# Fitting a helical minibinder to FliW

This site on the flagellar assembly factor FliW, from Bacillaceae, poses a mixed chemical problem. Aromatic and aliphatic side chains lie among charged loops, so a binder has to cover greasy surface while accommodating groups that are costly to remove from water.

Target sequence: MQIETAYFGEVTIDEDKMITFKDGLPGLESHKKFALFPVDEEGMYFALQSVTDKEIALVVTSPYVIHENYDFYISEGVQKEVEIEKPEDVVVYNILTLREPFVNSTVNLQAPIVIHKDKRKARQVILNDEKYSIRHPLFQKGSEADARSE

Starting sequence of the 92-residue minibinder: MKKFMRLLIKLIIMIFLTRLMADKEIKDAFKNNPKGKKLIDKAYDFLEGEMDDEKEKKAKKVAKEFEDLLQEEFGDEPKTRELKILARKLMQ

Predicted starting complex, target first:
Amino acid sequence: MQIETAYFGEVTIDEDKMITFKDGLPGLESHKKFALFPVDEEGMYFALQSVTDKEIALVVTSPYVIHENYDFYISEGVQKEVEIEKPEDVVVYNILTLREPFVNSTVNLQAPIVIHKDKRKARQVILNDEKYSIRHPLFQKGSEADARSE
Amino acid sequence: MKKFMRLLIKLIIMIFLTRLMADKEIKDAFKNNPKGKKLIDKAYDFLEGEMDDEKEKKAKKVAKEFEDLLQEEFGDEPKTRELKILARKLMQ
Repeated sequence: MQIETAYFGEVTIDEDKMITFKDGLPGLESHKKFALFPVDEEGMYFALQSVTDKEIALVVTSPYVIHENYDFYISEGVQKEVEIEKPEDVVVYNILTLREPFVNSTVNLQAPIVIHKDKRKARQVILNDEKYSIRHPLFQKGSEADARSE
Repeated sequence: MKKFMRLLIKLIIMIFLTRLMADKEIKDAFKNNPKGKKLIDKAYDFLEGEMDDEKEKKAKKVAKEFEDLLQEEFGDEPKTRELKILARKLMQ
């Protein structure tokens, strides 16, 4: 099916791969169905787009691109809600906060989105682990150094 | 006011620069070409400053110039495909 989006134009999505959040996302509780599609062809960044409101979209990334040892416990309640039976059922994304100035943009590692890869049920979980930042820098190395010339 | 769209444009510019700089052959081709070096400088300027309607139009023109230089220097080499796609996204 094709959907209109305010930021990505017309996007073709596979209805079988739409993602369902039973209770939506915090601050977006009325938005329960989302499409996930890449912003870049190599799949570092994805749009998580409401299928019911063209102006509602989040940018997400895989935590394993940003953090080597991102690991957390998924409660039994969340496992049942998402229908997780084994670790291989799970895909994880984290939400970006894009900022001005742009170099201050961050990713929230305290609130991963847990998705069942096949059943497409999802839930945002809140970690209580002090080693993960809610404002993990998106830009950690090299970008400013390459821009500078002495 | 489309503040979020402008931040998405900057994200795409950042992804483009990161990939361009990650490949030594592509990076050197652009840095050793006066036109290419100027294009890289303009792209970083878009990340550092506020984006307005005039800068968005300039960003589209700069994206086209990047695509053209990639084609000129590398033709249809597979390693430049992703960069050309990103440049086209900026032109939209």

Each variant made one substitution in the best design so far. All structures and changes in binding were computed, not measured.

## Helix 1 and the neighbouring rim

As a result of K10S, predicted affinity increased. In the binder's helix 1, K10 had formed a salt bridge with target E100 and packed against target F102. Serine kept only the F102 contact, while the backbone of binder L47 gained hydrogen bonds to the backbone of target F102 and V103. The smaller side chain may have let the two main chains approach, repaying the lost salt bridge. K10S was carried forward.

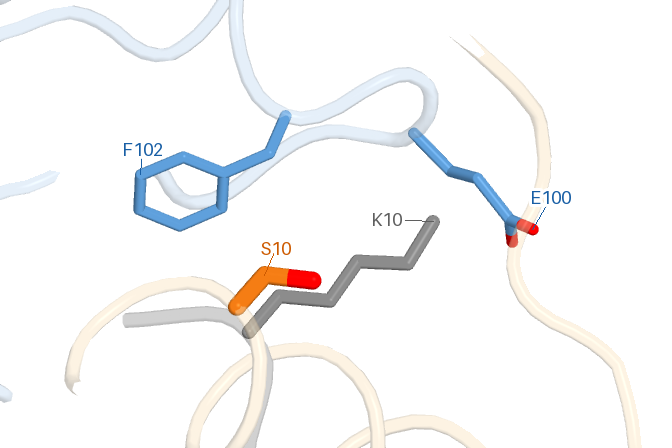
K10S with target E100 and F102; close-ups show the old side chain in gray, the new one in orange and target residues in blue. The close-ups each come from a single predicted structure, whose polar contacts are dashed; the text follows the consensus of the predictions, so the two can differ.

Modelled binding under L8N was severely impaired. Binder L8, in helix 1, had rested against target Y7 and F8, but the variant could not be placed reliably, so its contacts were unknown. A polar amide was probably a poor replacement for leucine against these rings, and L8 stayed.

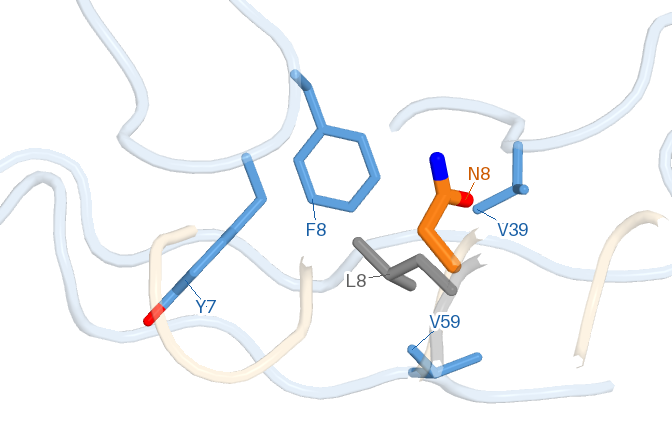
L8N laid onto the earlier design's pose, with target Y7, F8, V39 and V59.

Between the best design so far and the E50R variant, neither was predicted to bind clearly better. Binder E50, in a loop, had sat against the like-charged target E100. Arginine turned that pairing into a salt bridge, and binder Y44 gained contact with target F139. Water competes for exposed charges, which may explain why the more attractive pairing brought no benefit. E50R was not kept.

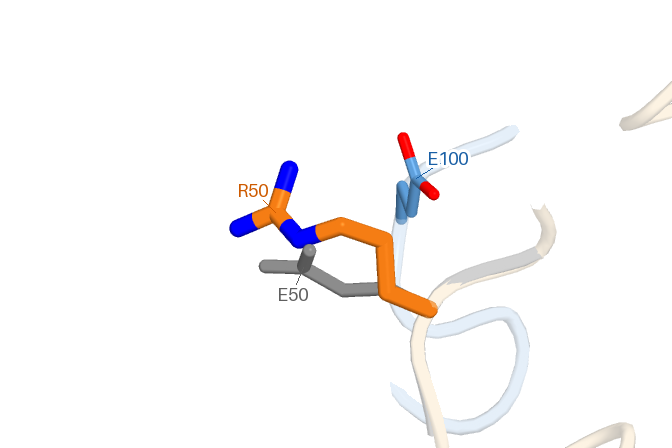
E50R with target E100.

## Helix 1 and the N-terminus

With L11I, computed affinity fell sharply. Binder L11, in helix 1, had packed against target Y45 and F102, whereas isoleucine yielded no trustworthy arrangement of the complex. The two residues are isomers, but isoleucine branches closer to the backbone, which suggested that shape mattered here beyond hydrophobicity. Leucine was retained.

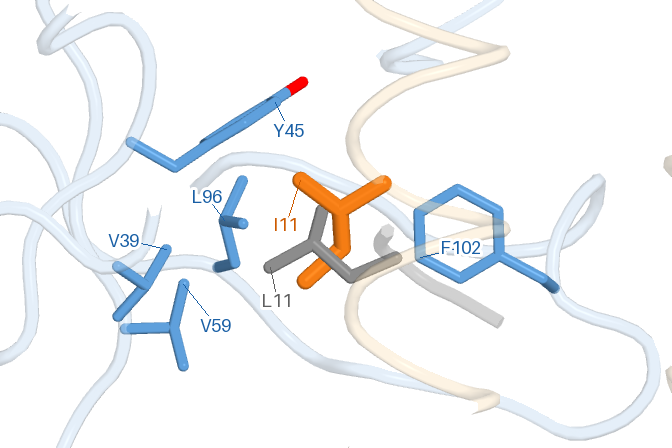
L11I with target V39, Y45, V59, L96 and F102.

Predicted binding under M14F was improved. Binder M14, a turn further along helix 1, had touched target Y45, F102, L138 and F139, and phenylalanine kept all but Y45. Binder L7 also gained contact with target E100, and binder Y44 with target F139. A rigid ring plausibly suited this largely aromatic patch better than a flexible chain did. M14F joined K10S.

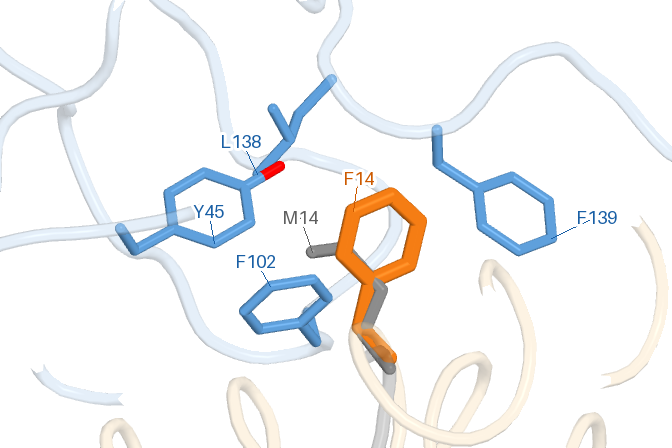
M14F with target Y45, F102, L138 and F139.

Of the best design so far and the M1S variant, the better predicted binder was the variant. The binder's N-terminal methionine had lain against target A6 and Y7. Serine exchanged that packing for a hydrogen bond from its backbone to Y7, and binder F14 picked up target Y45. Either new contact could have contributed. M1S was carried forward too.

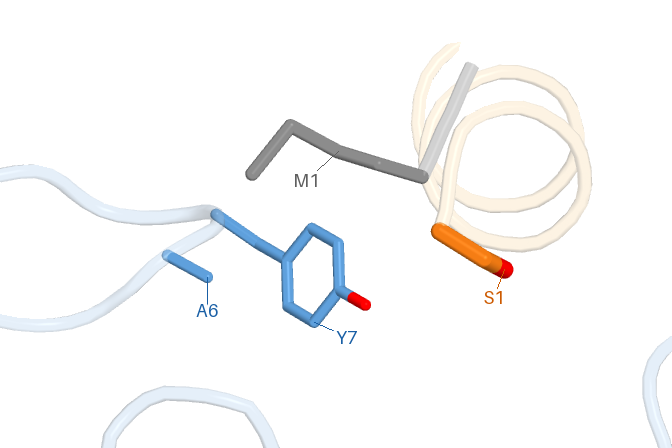
M1S with target A6 and Y7.

## Helix 3 and the target's tail

After E48Q, predicted affinity held. Binder E48, in helix 3, had formed a salt bridge with target R148, while glutamine only grazed target P101, V103 and R148. Elsewhere, binder E82 came near the like-charged target E42. The salt bridge apparently contributed little on balance, but with no gain the substitution was dropped.

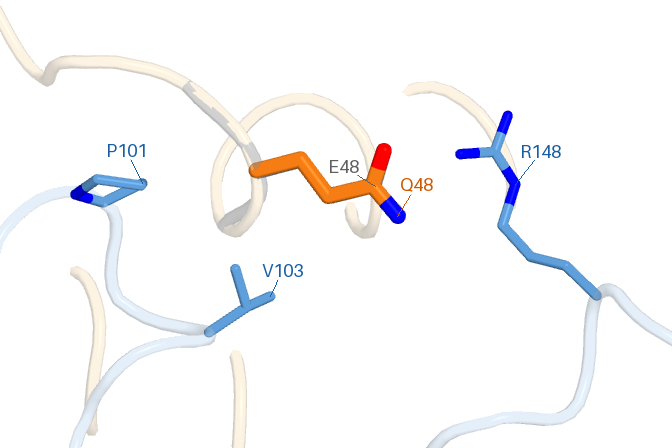
E48Q with target P101, V103 and R148.

## Around the start of helix 1

Computed binding under L8Y was impaired. Where binder L8 had contacted target Y7 and F8, tyrosine contacted F8 and V39. Binder T18 lost target M44, binder I85 lost target E41, and binder E82 approached the negative charge of target E42. The bulkier ring may have shifted the binder. Together with L8N, this suggested a need for a medium-sized nonpolar side chain, and leucine remained.

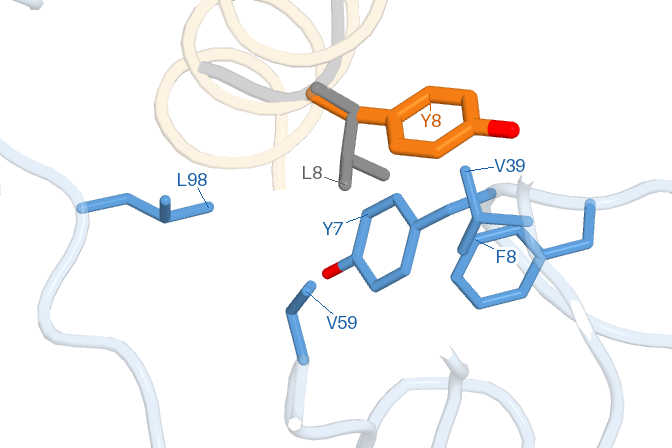
L8Y with target Y7, F8, V39, V59 and L98.

The predictions did not separate the S1N variant from the best design so far. At the binder's N-terminus, asparagine kept serine's backbone hydrogen bond to target Y7 and added packing on that residue, while binder L47 lost contact with target F139. A bond made by the main chain could plausibly survive with either small polar side chain. Serine stayed.

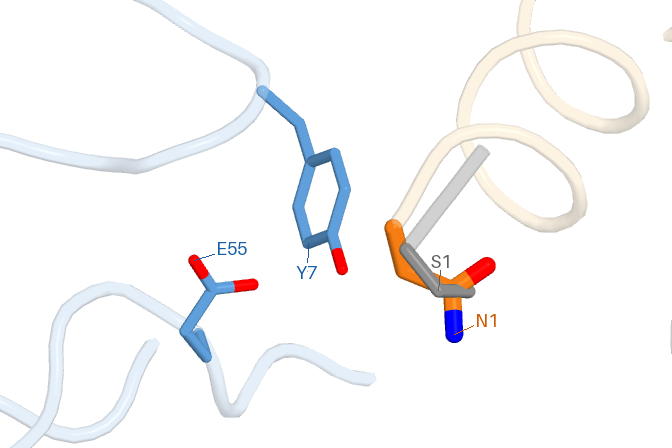
S1N with target Y7 and E55.

As a result of L7A, modelled affinity changed little. Binder L7, in helix 1, had leaned on target L98 and R99. Alanine reached only L98, and binder I85 lost target E41. Most of this leucine therefore seemed dispensable, although trimming it offered no advantage and was not adopted.

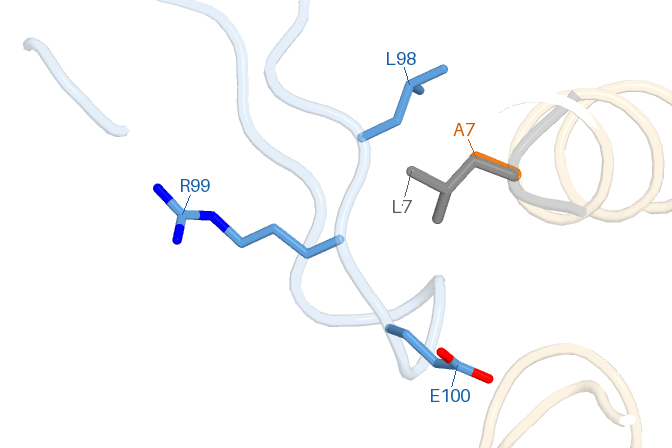
L7A with target L98, R99 and E100.

## The charged rim

Predicted binding under E50H was preserved. In the binder's loop, histidine replaced the like-charge pairing with target E100 by packing and a hydrogen bond. Meanwhile, binder T18 lost target M44, and binder D41 lost its salt bridge to target R148. As with E50R, tidier local chemistry brought no net gain, suggesting that the repulsion had been mild. E50 remained.

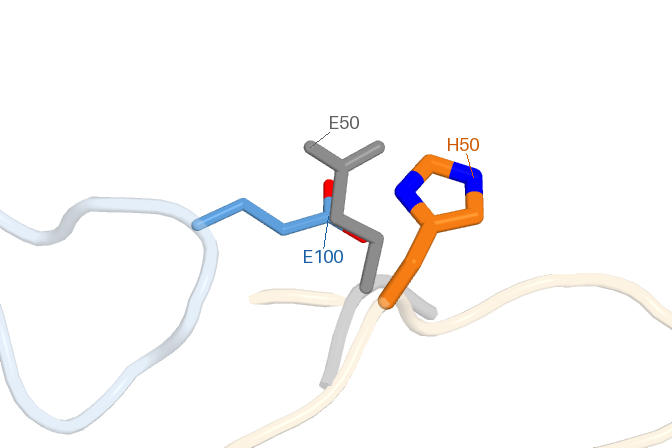
E50H with target E100.

Of the best design so far and the Y44F variant, neither emerged as the better predicted binder. Both rings, on the binder's helix 3, packed against target F139 and R148. Binder D41 lost its backbone hydrogen bond to R148, and binder I85 lost target E41. The hydroxyl appeared unnecessary, but Y44F was not carried forward.

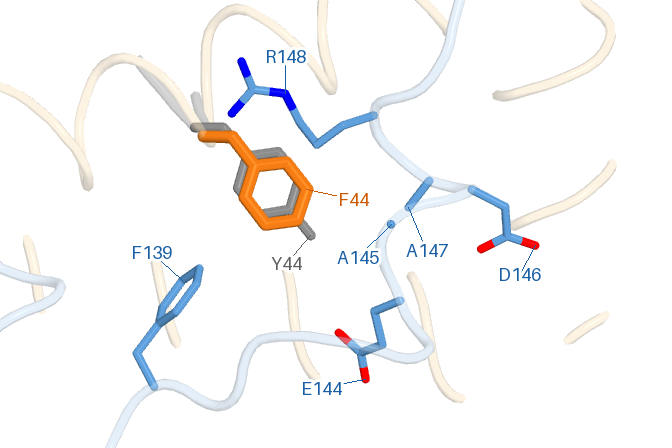
Y44F with target F139, E144, A145, D146, A147 and R148.

With E82N, computed affinity held steady. Binder E82, in helix 5, had sat near the acidic target D40 and E41 and hydrogen-bonded to the E41 backbone. Asparagine removed the charge, kept the packing on target E41 and E42, and bonded to E42 instead. Binder M21 also reached target E144, and binder Y44 bonded to the backbone of target D146. These contacts did not explain the lack of improvement, and E82 stayed.

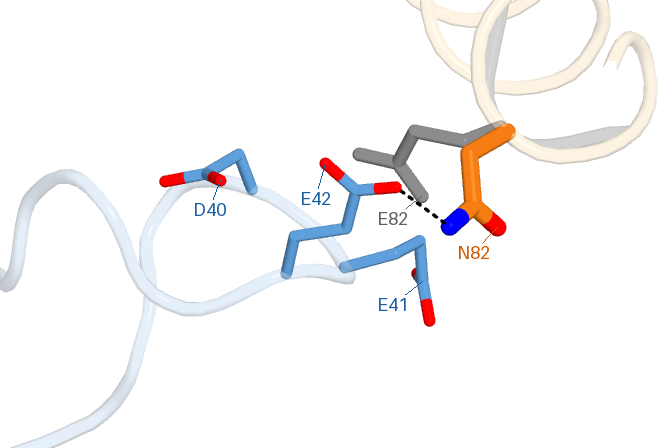
E82N with target D40, E41 and E42.

## The nonpolar faces of helices 1 and 3

Modelled binding under L11M was greatly impaired. Methionine kept binder L11's contacts with target Y45, V59 and F102 and added target V39. However, binder S10 lost target F102, and binder F14 lost target Y45 and L138. Binder L8 and Y44 gained contacts with target L98 and R148 respectively, while binder E82 neared the like-charged target E42. The longer side chain may have unseated its neighbours. Like L11I, this pointed to a requirement for leucine's shape, and L11 was kept.

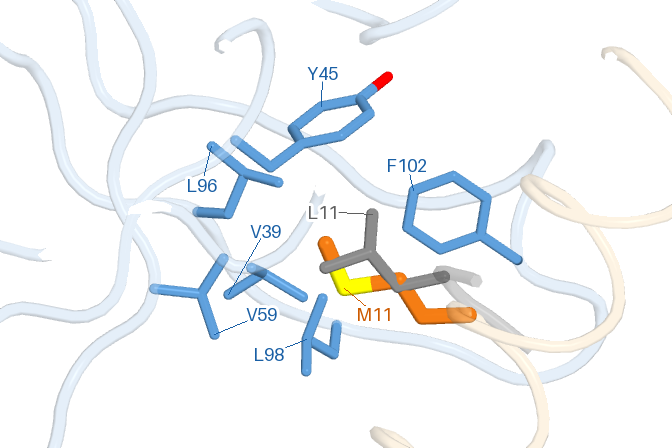
L11M with target V39, Y45, V59, L96, L98 and F102.

Between the L47K variant and the best design so far, the latter was by far the better predicted binder. Binder L47, in helix 3, had packed against target F102 and F139 and made backbone-to-backbone hydrogen bonds with target F102 and V103. Lysine lost these and merely brushed target P101 and V103. Binder F14 lost target Y45 and L138, binder S10 traded packing on target F102 for a bond to its backbone, and binder L11 gained target V39. The cost of burying a charge probably disrupted the patch, showing how even main-chain bonds can depend on a side chain. L47K was discarded.

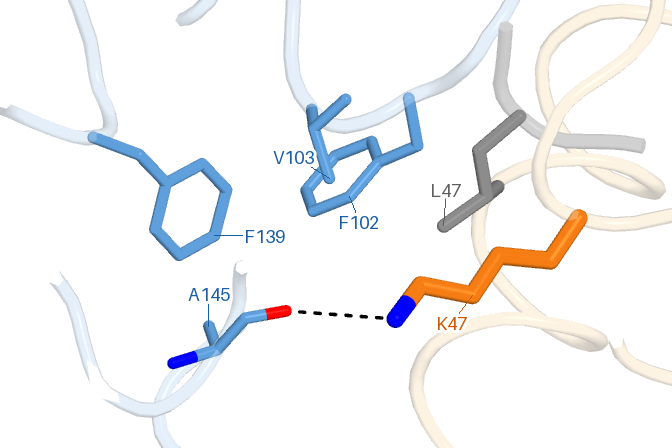
L47K with target F102, V103, F139 and A145.

Following F4I, predicted affinity was about the same. Both side chains, early in the binder's helix 1, rested on target Y7, so nonpolar contact without a ring seemed sufficient. F4 was retained.

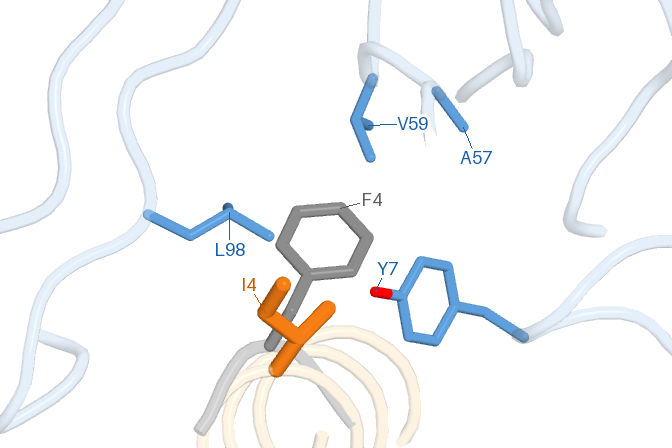
F4I with target Y7, A57, V59 and L98.

## The whole interface

The best design overall carried M1S, K10S and M14F, and was predicted to bind far better than the start.

Final sequence: SKKFMRLLISLIIFIFLTRLMADKEIKDAFKNNPKGKKLIDKAYDFLEGEMDDEKEKKAKKVAKEFEDLLQEEFGDEPKTRELKILARKLMQ

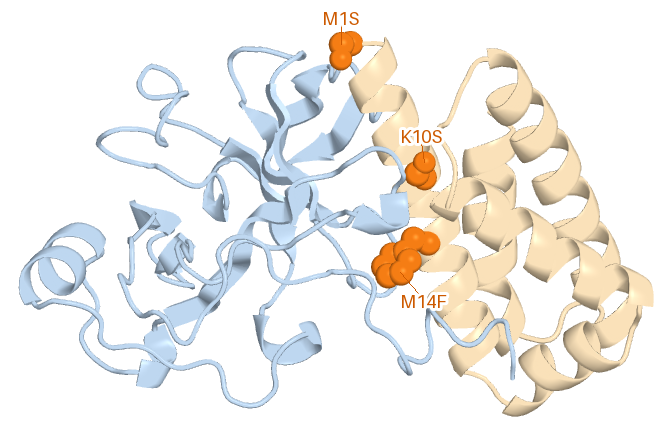
The final complex, with the target in pale blue, the binder in pale orange and the side chains that differ from the start as orange spheres.

The predictions favored a closely fitted hydrophobic core: binder L8 against target Y7 and F8, binder L11 against target Y45, V59 and F102, and binder L47 against target F102 and F139, with its backbone bonded to target F102 and V103. Around these leucines, they preferred phenylalanine over methionine at binder position 14, serine over lysine at 10, and a small polar residue at 1.

Binder positions 4, 7 and 44 tolerated the substitutions tried, and changing single charges at 48, 50 or 82 made little computed difference. The changes to avoid, according to the predictions, were polarity or extra bulk at binder position 8, a differently shaped hydrophobic side chain at 11, and a positive charge at 47.